# Minibinder substitutions against a Bacteroidales DUF3298 domain-containing protein

A helical phenylalanine, flanked by three side chains of the starting minibinder, marked one end of the site on this DUF3298 domain-containing protein from Bacteroidales. All structures and binding effects described here came from computational prediction, not from experiments.

Target sequence: MKVPEQIKSAAKSLIDLYGDAFDYLGKYKGKDAFLFRFPEDANTGFPYIYLFKSDKVTEITGFEALDILDLLVENLDKVRAE

Starting binder, 94 residues: SRLRRIVERARELLEENKEYEEGEEEEEEEVGLRFILSKYEMGAFKMLMRLASEAGIDVKFNVRKKPNGLEFKIKVNRKKFSKLLEEVLKELNQ

Predicted starting complex, target first:
């Protein structure tokens, strides 16, 4: 999945500090979910997730981001071999 | 239980990442721990992270997607996290 430019704009400060890298996590409540990928040796706070639908971006971090990761890891196993 | 299993795994990782036997362990020493979590482990891991937060432990994350799950690298104060793990195991053994 290509990372929408709206997400890159929303994550500009992270990208400027850490680089332009994301993992696509699949759909969360009808929105495309992207995990910001920190460098291997980074020790930052909580994960950052960006939800995208209809040109709108929502940034989620903290324990809410962990909740989304929990839900999406379960769904990833259900999308076998696709 | 899944919580017991993740806590025991964390204790093993703390032991494996014991940096030195020389001198005393510093109060401010941080340790990095690496978990590769499947869907079966993520819930218990999340519960442990909530317990750490409730205990006032600052947890720094680095998360990456892997083919069979998520890789969580965390950085925590060694002394505080070790104490939490022992307290959780004590409660689980009651």
């Amino acid at each position: 999945m290509k990372v929408p430019e709206q997400i890159k704009s929303a994550a500009k400060s992270l990208i400027d500090l850490y680089g332009d890298a994301f993992d696509y996590l699949g759909k969360y409540k009808g929105k495309d979910a992207f995990l910001f990928r920190f460098p291997e040796d980074a020790n930052t706070g909580f994960p950052y997730i960006y939800l995208f639908k209809s040109d709108k971006v929502t940034e989620i971090t903290g324990f809410e981001a962990l909740d989304i990761l929990d839900l999406l890891v379960e769904n990833l196993d259900k999308v076998r071999a696709e | 239980s899944r919580l017991r299993r993740i806590v025991e795994r964390a204790r093993e990782l703390l032991e494996e990442n014991k940096e030195y036997e020389e001198g005393e362990e510093e109060e401010e020493e941080e340790v990095g721990l690496r978990f590769i979590l499947s869907k079966y482990e993520m819930g218990a891991f999340k519960m442990l992270m909530r317990l750490a937060s409730e205990a006032g432990i600052d947890v720094k994350f680095n998360v990456r997607k892997k083919p069979n799950g998520l890789e969580f690298k965390i950085k925590v104060n060694r002394k505080k996290f070790s104490k939490l793990l022992e307290e959780v195991l004590k409660e689980l053994n009651q």

That phenylalanine was target Phe63. The binder's second helix lay against it and the helical stretch that follows, its second strand ran along the target loop from Arg37 to Pro47, and its third strand reached target Leu66, Leu69 and Val73. Each mutant was made from the current lead and compared with it.

## Glycine 69 to alanine

Binder Gly69, in the third strand, grazed target Val73. The alanine mutant ranked higher and became the current lead. Ala69 lightly touched target Val73 and Leu76, and binder Met42 gained target Leu69, although binder Arg64 stopped packing against target Glu40. The methyl group may have steadied the strand beside this hydrophobic surface.

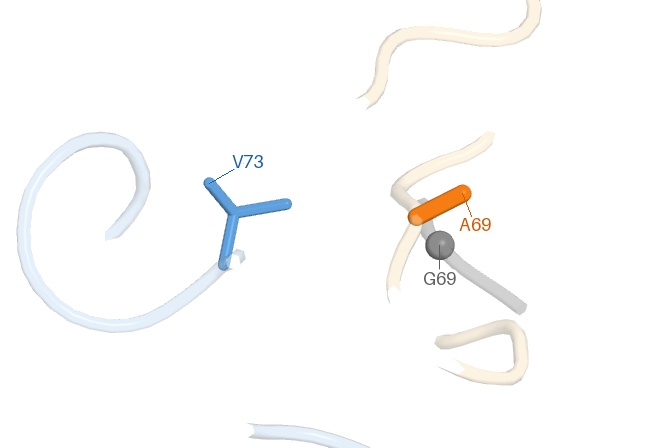
Glycine 69 to alanine near target Val73, with the old residue in gray, the new in orange and the target in blue. Dashes in these pictures mark polar contacts in a single prediction; the description keeps to bonds found in a majority of the models.

## Lysine 75 to methionine

Binder Lys75, further along that strand, rested on target Asn43. Methionine was predicted to be neutral and was not kept. It made the same contact, suggesting that the charge mattered little.

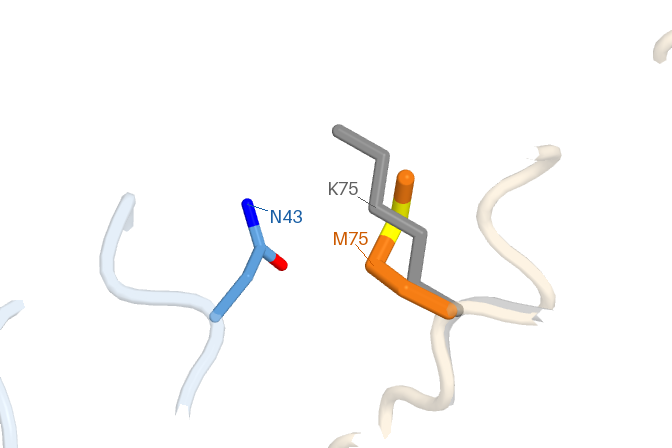
Lysine 75 to methionine beside target Asn43.

## Serine 38 to alanine

Binder Ser38, in a loop, brushed target Val73. Alanine was expected to reduce affinity. It had no stable target contact, and binder Met42 lost target Leu69 and Val73, though binder Lys39 gained a salt bridge to target Asp70. The serine hydroxyl may have helped position the nearby helix.

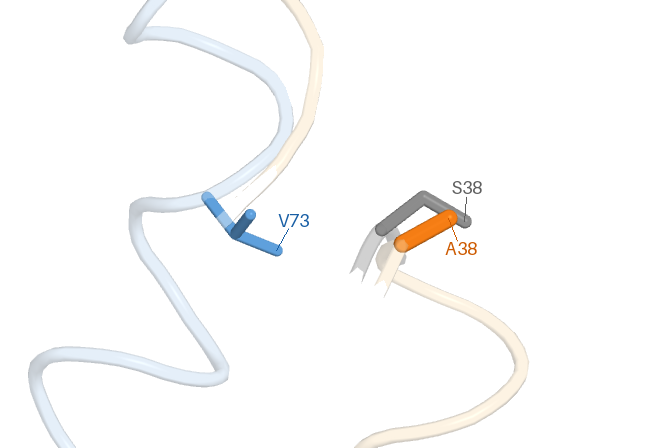
Serine 38 to alanine near target Val73.

## Valine 63 to leucine

In the second strand, binder Val63 sat against target Leu35 and Pro47. Leucine ranked far lower. It kept both contacts and reached target Leu69, but binder Met42 lost that residue and target Val73, and binder Lys46 packed less on target Asp70. The longer side chain probably crowded the binder's helix.

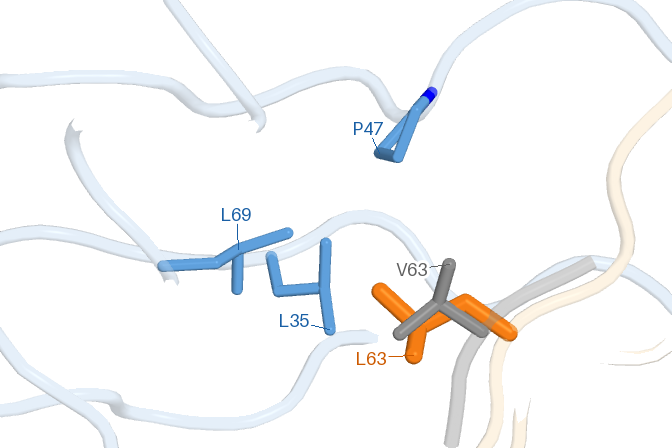
Valine 63 to leucine among target Leu35, Pro47 and Leu69.

## Methionine 42 to tryptophan

Binder Met42, in the second helix, lay across target Leu69, Asp70 and Val73. Tryptophan was predicted to destabilize the complex severely. It added target Leu66, while binder Lys46 lost that residue and binder Met49 lost target Phe63. The rigid rings seemed to fit less well than a slim, flexible hydrophobic chain.

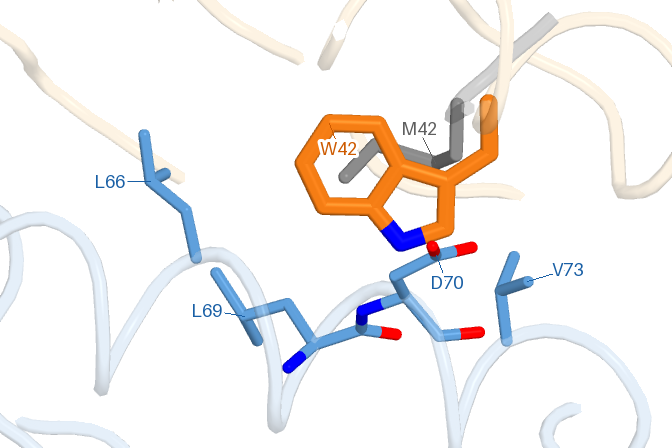
Methionine 42 to tryptophan against target Leu66, Leu69, Asp70 and Val73.

## Lysine 66 to glycine

Binder Lys66, in the second strand, had only a glancing contact with target Leu76. Glycine was predicted to be harmful. That contact faded, binder Lys65 lost its hydrogen bond to the backbone of target Tyr24, and binder Met42 lost target Leu69. Glycine's flexibility may have loosened the strand.

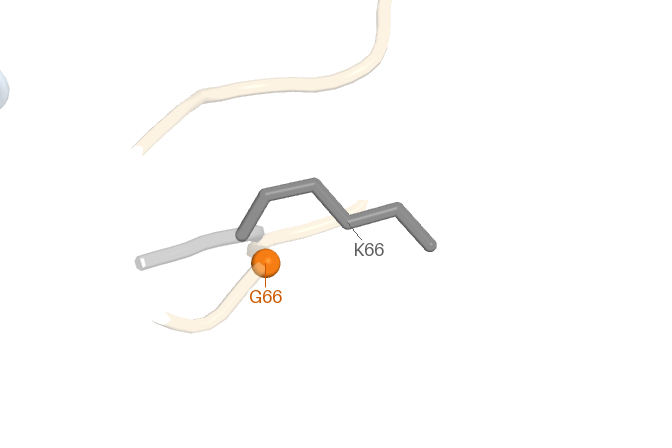
Lysine 66 to glycine, with no target residue close enough to draw.

## Lysine 46 to glutamate

From the second helix, binder Lys46 touched target Leu66 and formed salt bridges with target Asp67 and Asp70. Reversing its charge left the ranking about the same, and the lysine stayed. Glu46 still packed on target Leu66 and Asp67 but faced two like charges. The contacts did not explain this tolerance.

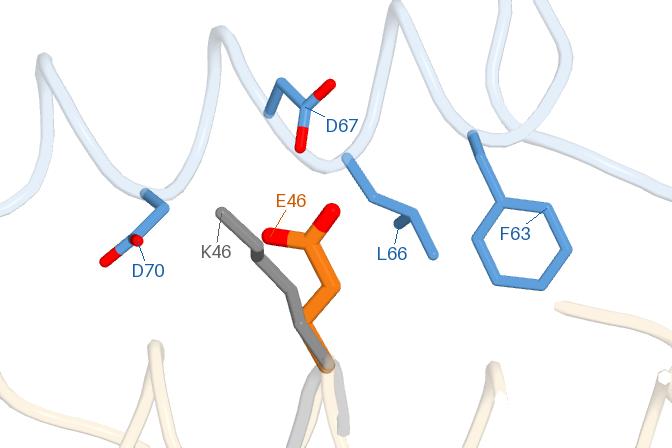
Lysine 46 to glutamate near target Phe63, Leu66, Asp67 and Asp70.

## Leucine 70 to phenylalanine

Binder Leu70, in the third strand, nestled against target Leu69, Val73 and Leu76. Phenylalanine was expected to enhance affinity, and this mutant, which also carried Ala69, became the current lead. The ring kept all three contacts and added target Leu25, probably filling spare room in a hydrophobic pocket.

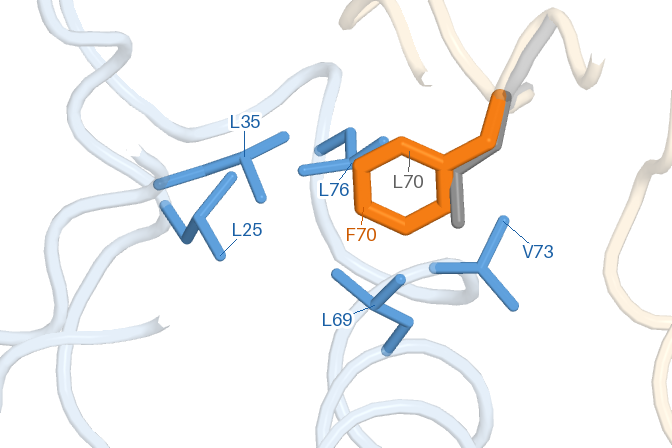
Leucine 70 to phenylalanine among target Leu25, Leu35, Leu69, Val73 and Leu76.

## Asparagine 68 to glycine

Binder Asn68, in the loop between the second and third strands, leaned on target Asp77. Glycine was predicted to be harmless but was not adopted. It only skimmed target Val73, Leu76 and Asp77, so the asparagine contact apparently contributed little.

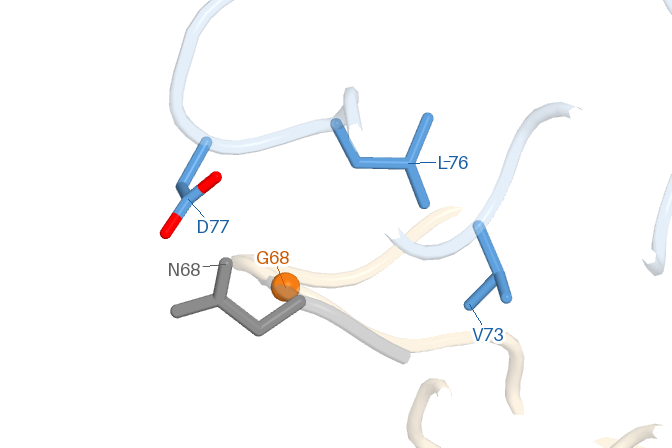
Asparagine 68 to glycine near target Val73, Leu76 and Asp77.

## Lysine 39 to arginine

The binder's loop residue Lys39 lay against target Glu74. Arginine ranked about level with the current lead, which stayed unchanged. It added a salt bridge to target Glu74, perhaps too exposed to water to count for much.

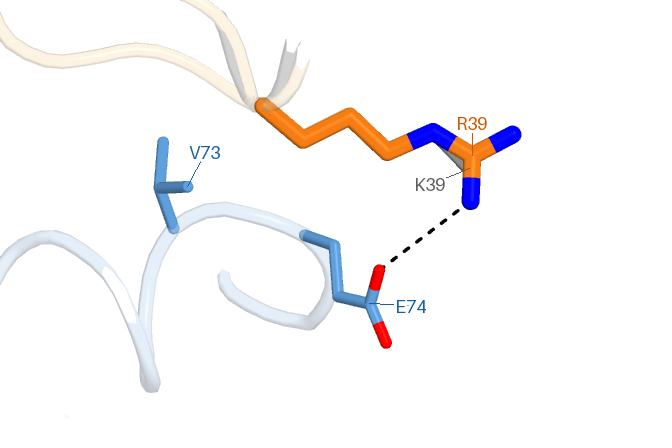
Lysine 39 to arginine beside target Val73 and Glu74.

## Lysine 65 to phenylalanine

Binder Lys65, in the second strand, touched target Asp23 and Leu76 and hydrogen-bonded to the backbone of target Tyr24. Phenylalanine was predicted to be strongly deleterious. It gained target Leu25 but lost the hydrogen bond. Placing a nonpolar ring beside an aspartate and a backbone carbonyl likely cost more than the added packing returned.

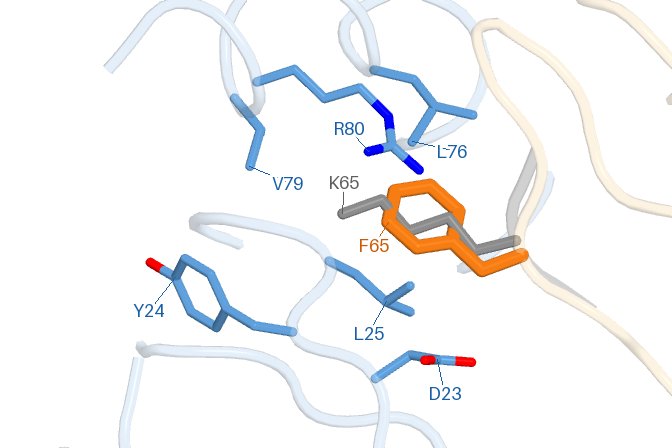
Lysine 65 to phenylalanine near target Asp23, Tyr24, Leu25 and Leu76.

## Methionine 42 to aspartate

Binder Met42 still covered target Leu69, Asp70 and Val73. With aspartate there, affinity was expected to fall sharply. Asp42 had no lasting target contact, and binder Lys46 stopped packing on target Leu66 and Asp70. A short acid probably could not cover the hydrophobic patch and may have been repelled by target Asp70.

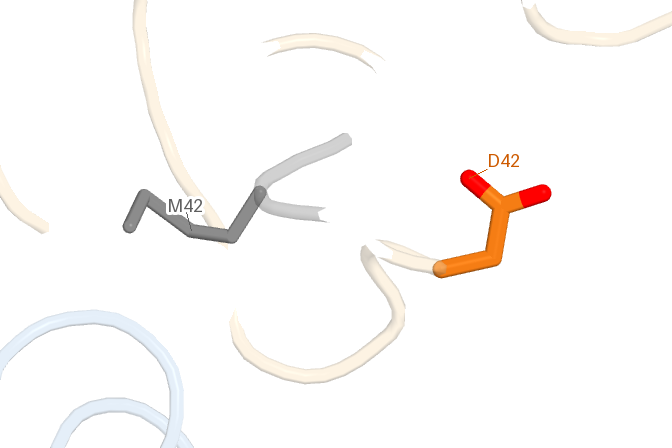
Methionine 42 to aspartate, with the old binder overlaid on the new pose and no target residue close enough to draw.

## Asparagine 68 to arginine

Binder Asn68 again started out against target Asp77. Arginine was predicted to be neutral and was set aside. It formed a salt bridge with that aspartate, and binder Lys39 formed one with target Glu74, while binder Met42 lost target Val73. Charge pairs at this edge seemed to offer little net gain.

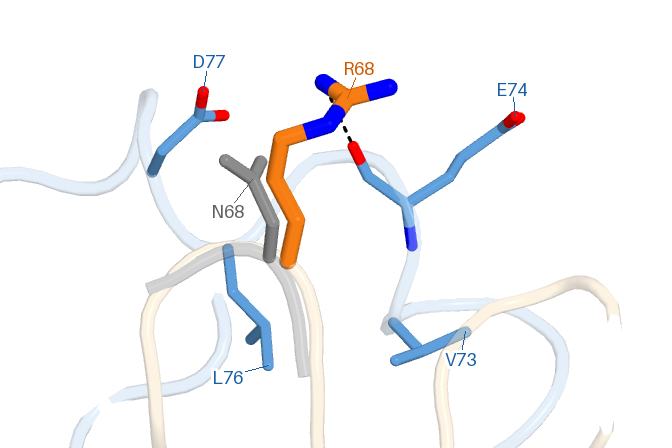
Asparagine 68 to arginine near target Val73, Glu74, Leu76 and Asp77.

## Asparagine 68 to serine

Serine was also tried in place of binder Asn68, the neighbor of target Asp77. The ranking hardly moved, and the current lead stood. Like glycine, serine only grazed target Val73, Leu76 and Asp77, which suggested a permissive position.

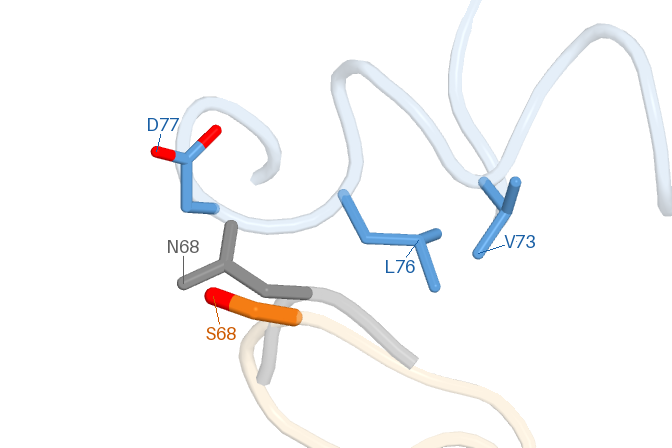
Asparagine 68 to serine near target Val73, Leu76 and Asp77.

## Methionine 42 to arginine

Arginine replaced binder Met42 over target Leu69, Asp70 and Val73. This mutant ranked much lower. Arg42 formed salt bridges with target Asp70 and Glu74 but lost target Leu69, and binder Lys73 lost its salt bridge to target Glu40. Taken with tryptophan and aspartate, this implied that the position needed both nonpolar character and a close fit.

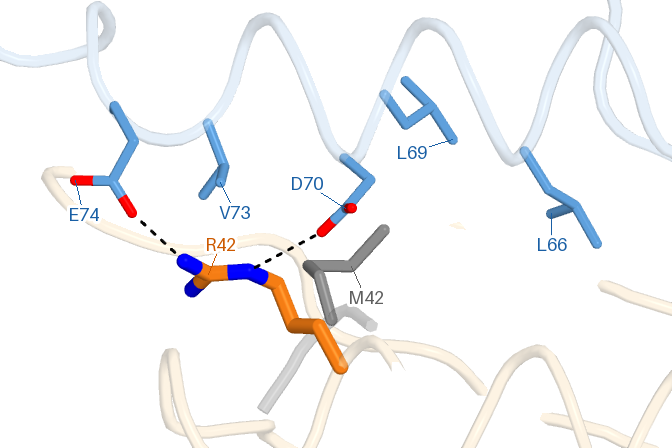
Methionine 42 to arginine near target Leu66, Leu69, Asp70, Val73 and Glu74.

## Phenylalanine 61 to tyrosine

Binder Phe61, in the second strand, made a backbone hydrogen bond with target Gly45 and packed against it and target Phe46, Pro47 and Leu66. Tyrosine was predicted to be harmless, with no clear gain, so phenylalanine stayed. All these contacts persisted, and the hydroxyl apparently added nothing.

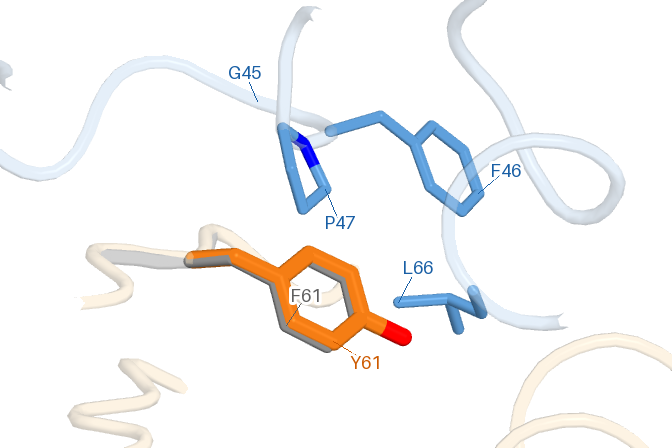
Phenylalanine 61 to tyrosine against target Gly45, Phe46, Pro47 and Leu66.

## Lysine 75 to methionine, with Phe70 present

Binder Lys75, still resting on target Asn43, was replaced in the newer background. Methionine again ranked about the same and was not kept. It preserved the contact, which appeared not to depend on charge.

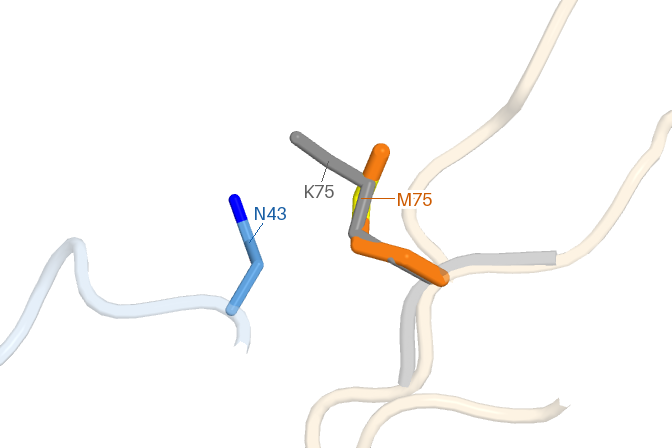
Lysine 75 to methionine beside target Asn43.

## The best design

The best design carried glycine 69 to alanine and leucine 70 to phenylalanine. It ranked far higher than the starting binder, and its interface was predicted with confidence.

Final sequence: SRLRRIVERARELLEENKEYEEGEEEEEEEVGLRFILSKYEMGAFKMLMRLASEAGIDVKFNVRKKPNAFEFKIKVNRKKFSKLLEEVLKELNQ

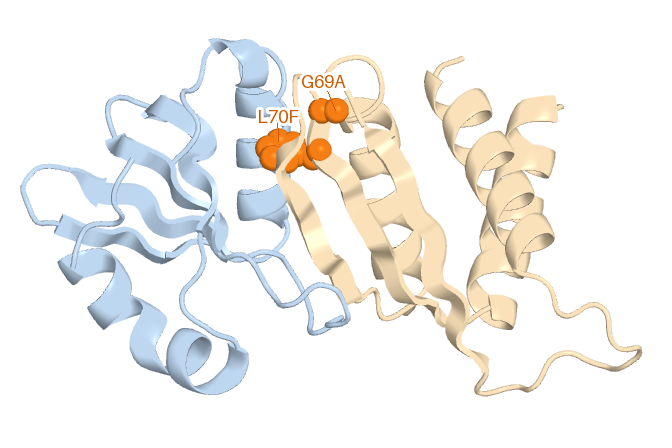
The final complex, with the target in pale blue, the binder in pale orange and the substituted side chains as orange spheres.

## What the target wanted from a binder

The predictions favored well-fitted hydrophobic side chains over target Leu25, Leu35, Leu69, Val73 and Leu76. On the binder, that meant phenylalanine at 70, alanine at 69, flexible methionine at 42 and compact valine at 63. Binder Phe61, or equally tyrosine, sat against target Gly45 to Pro47, while Lys65 supplied a hydrogen bond to the backbone of target Tyr24. Binder Met49, Arg50 and Ser53 covered target Phe63 but were never varied.

The models disfavored extra bulk at binder positions 42 and 63, either charge at 42, and phenylalanine at 65. They also favored keeping binder Ser38 and Lys66, despite their slight contacts. Binder positions 39, 46, 68 and 75 tolerated the substitutions tried, and new salt bridges to the target's acidic residues brought no clear predicted gain.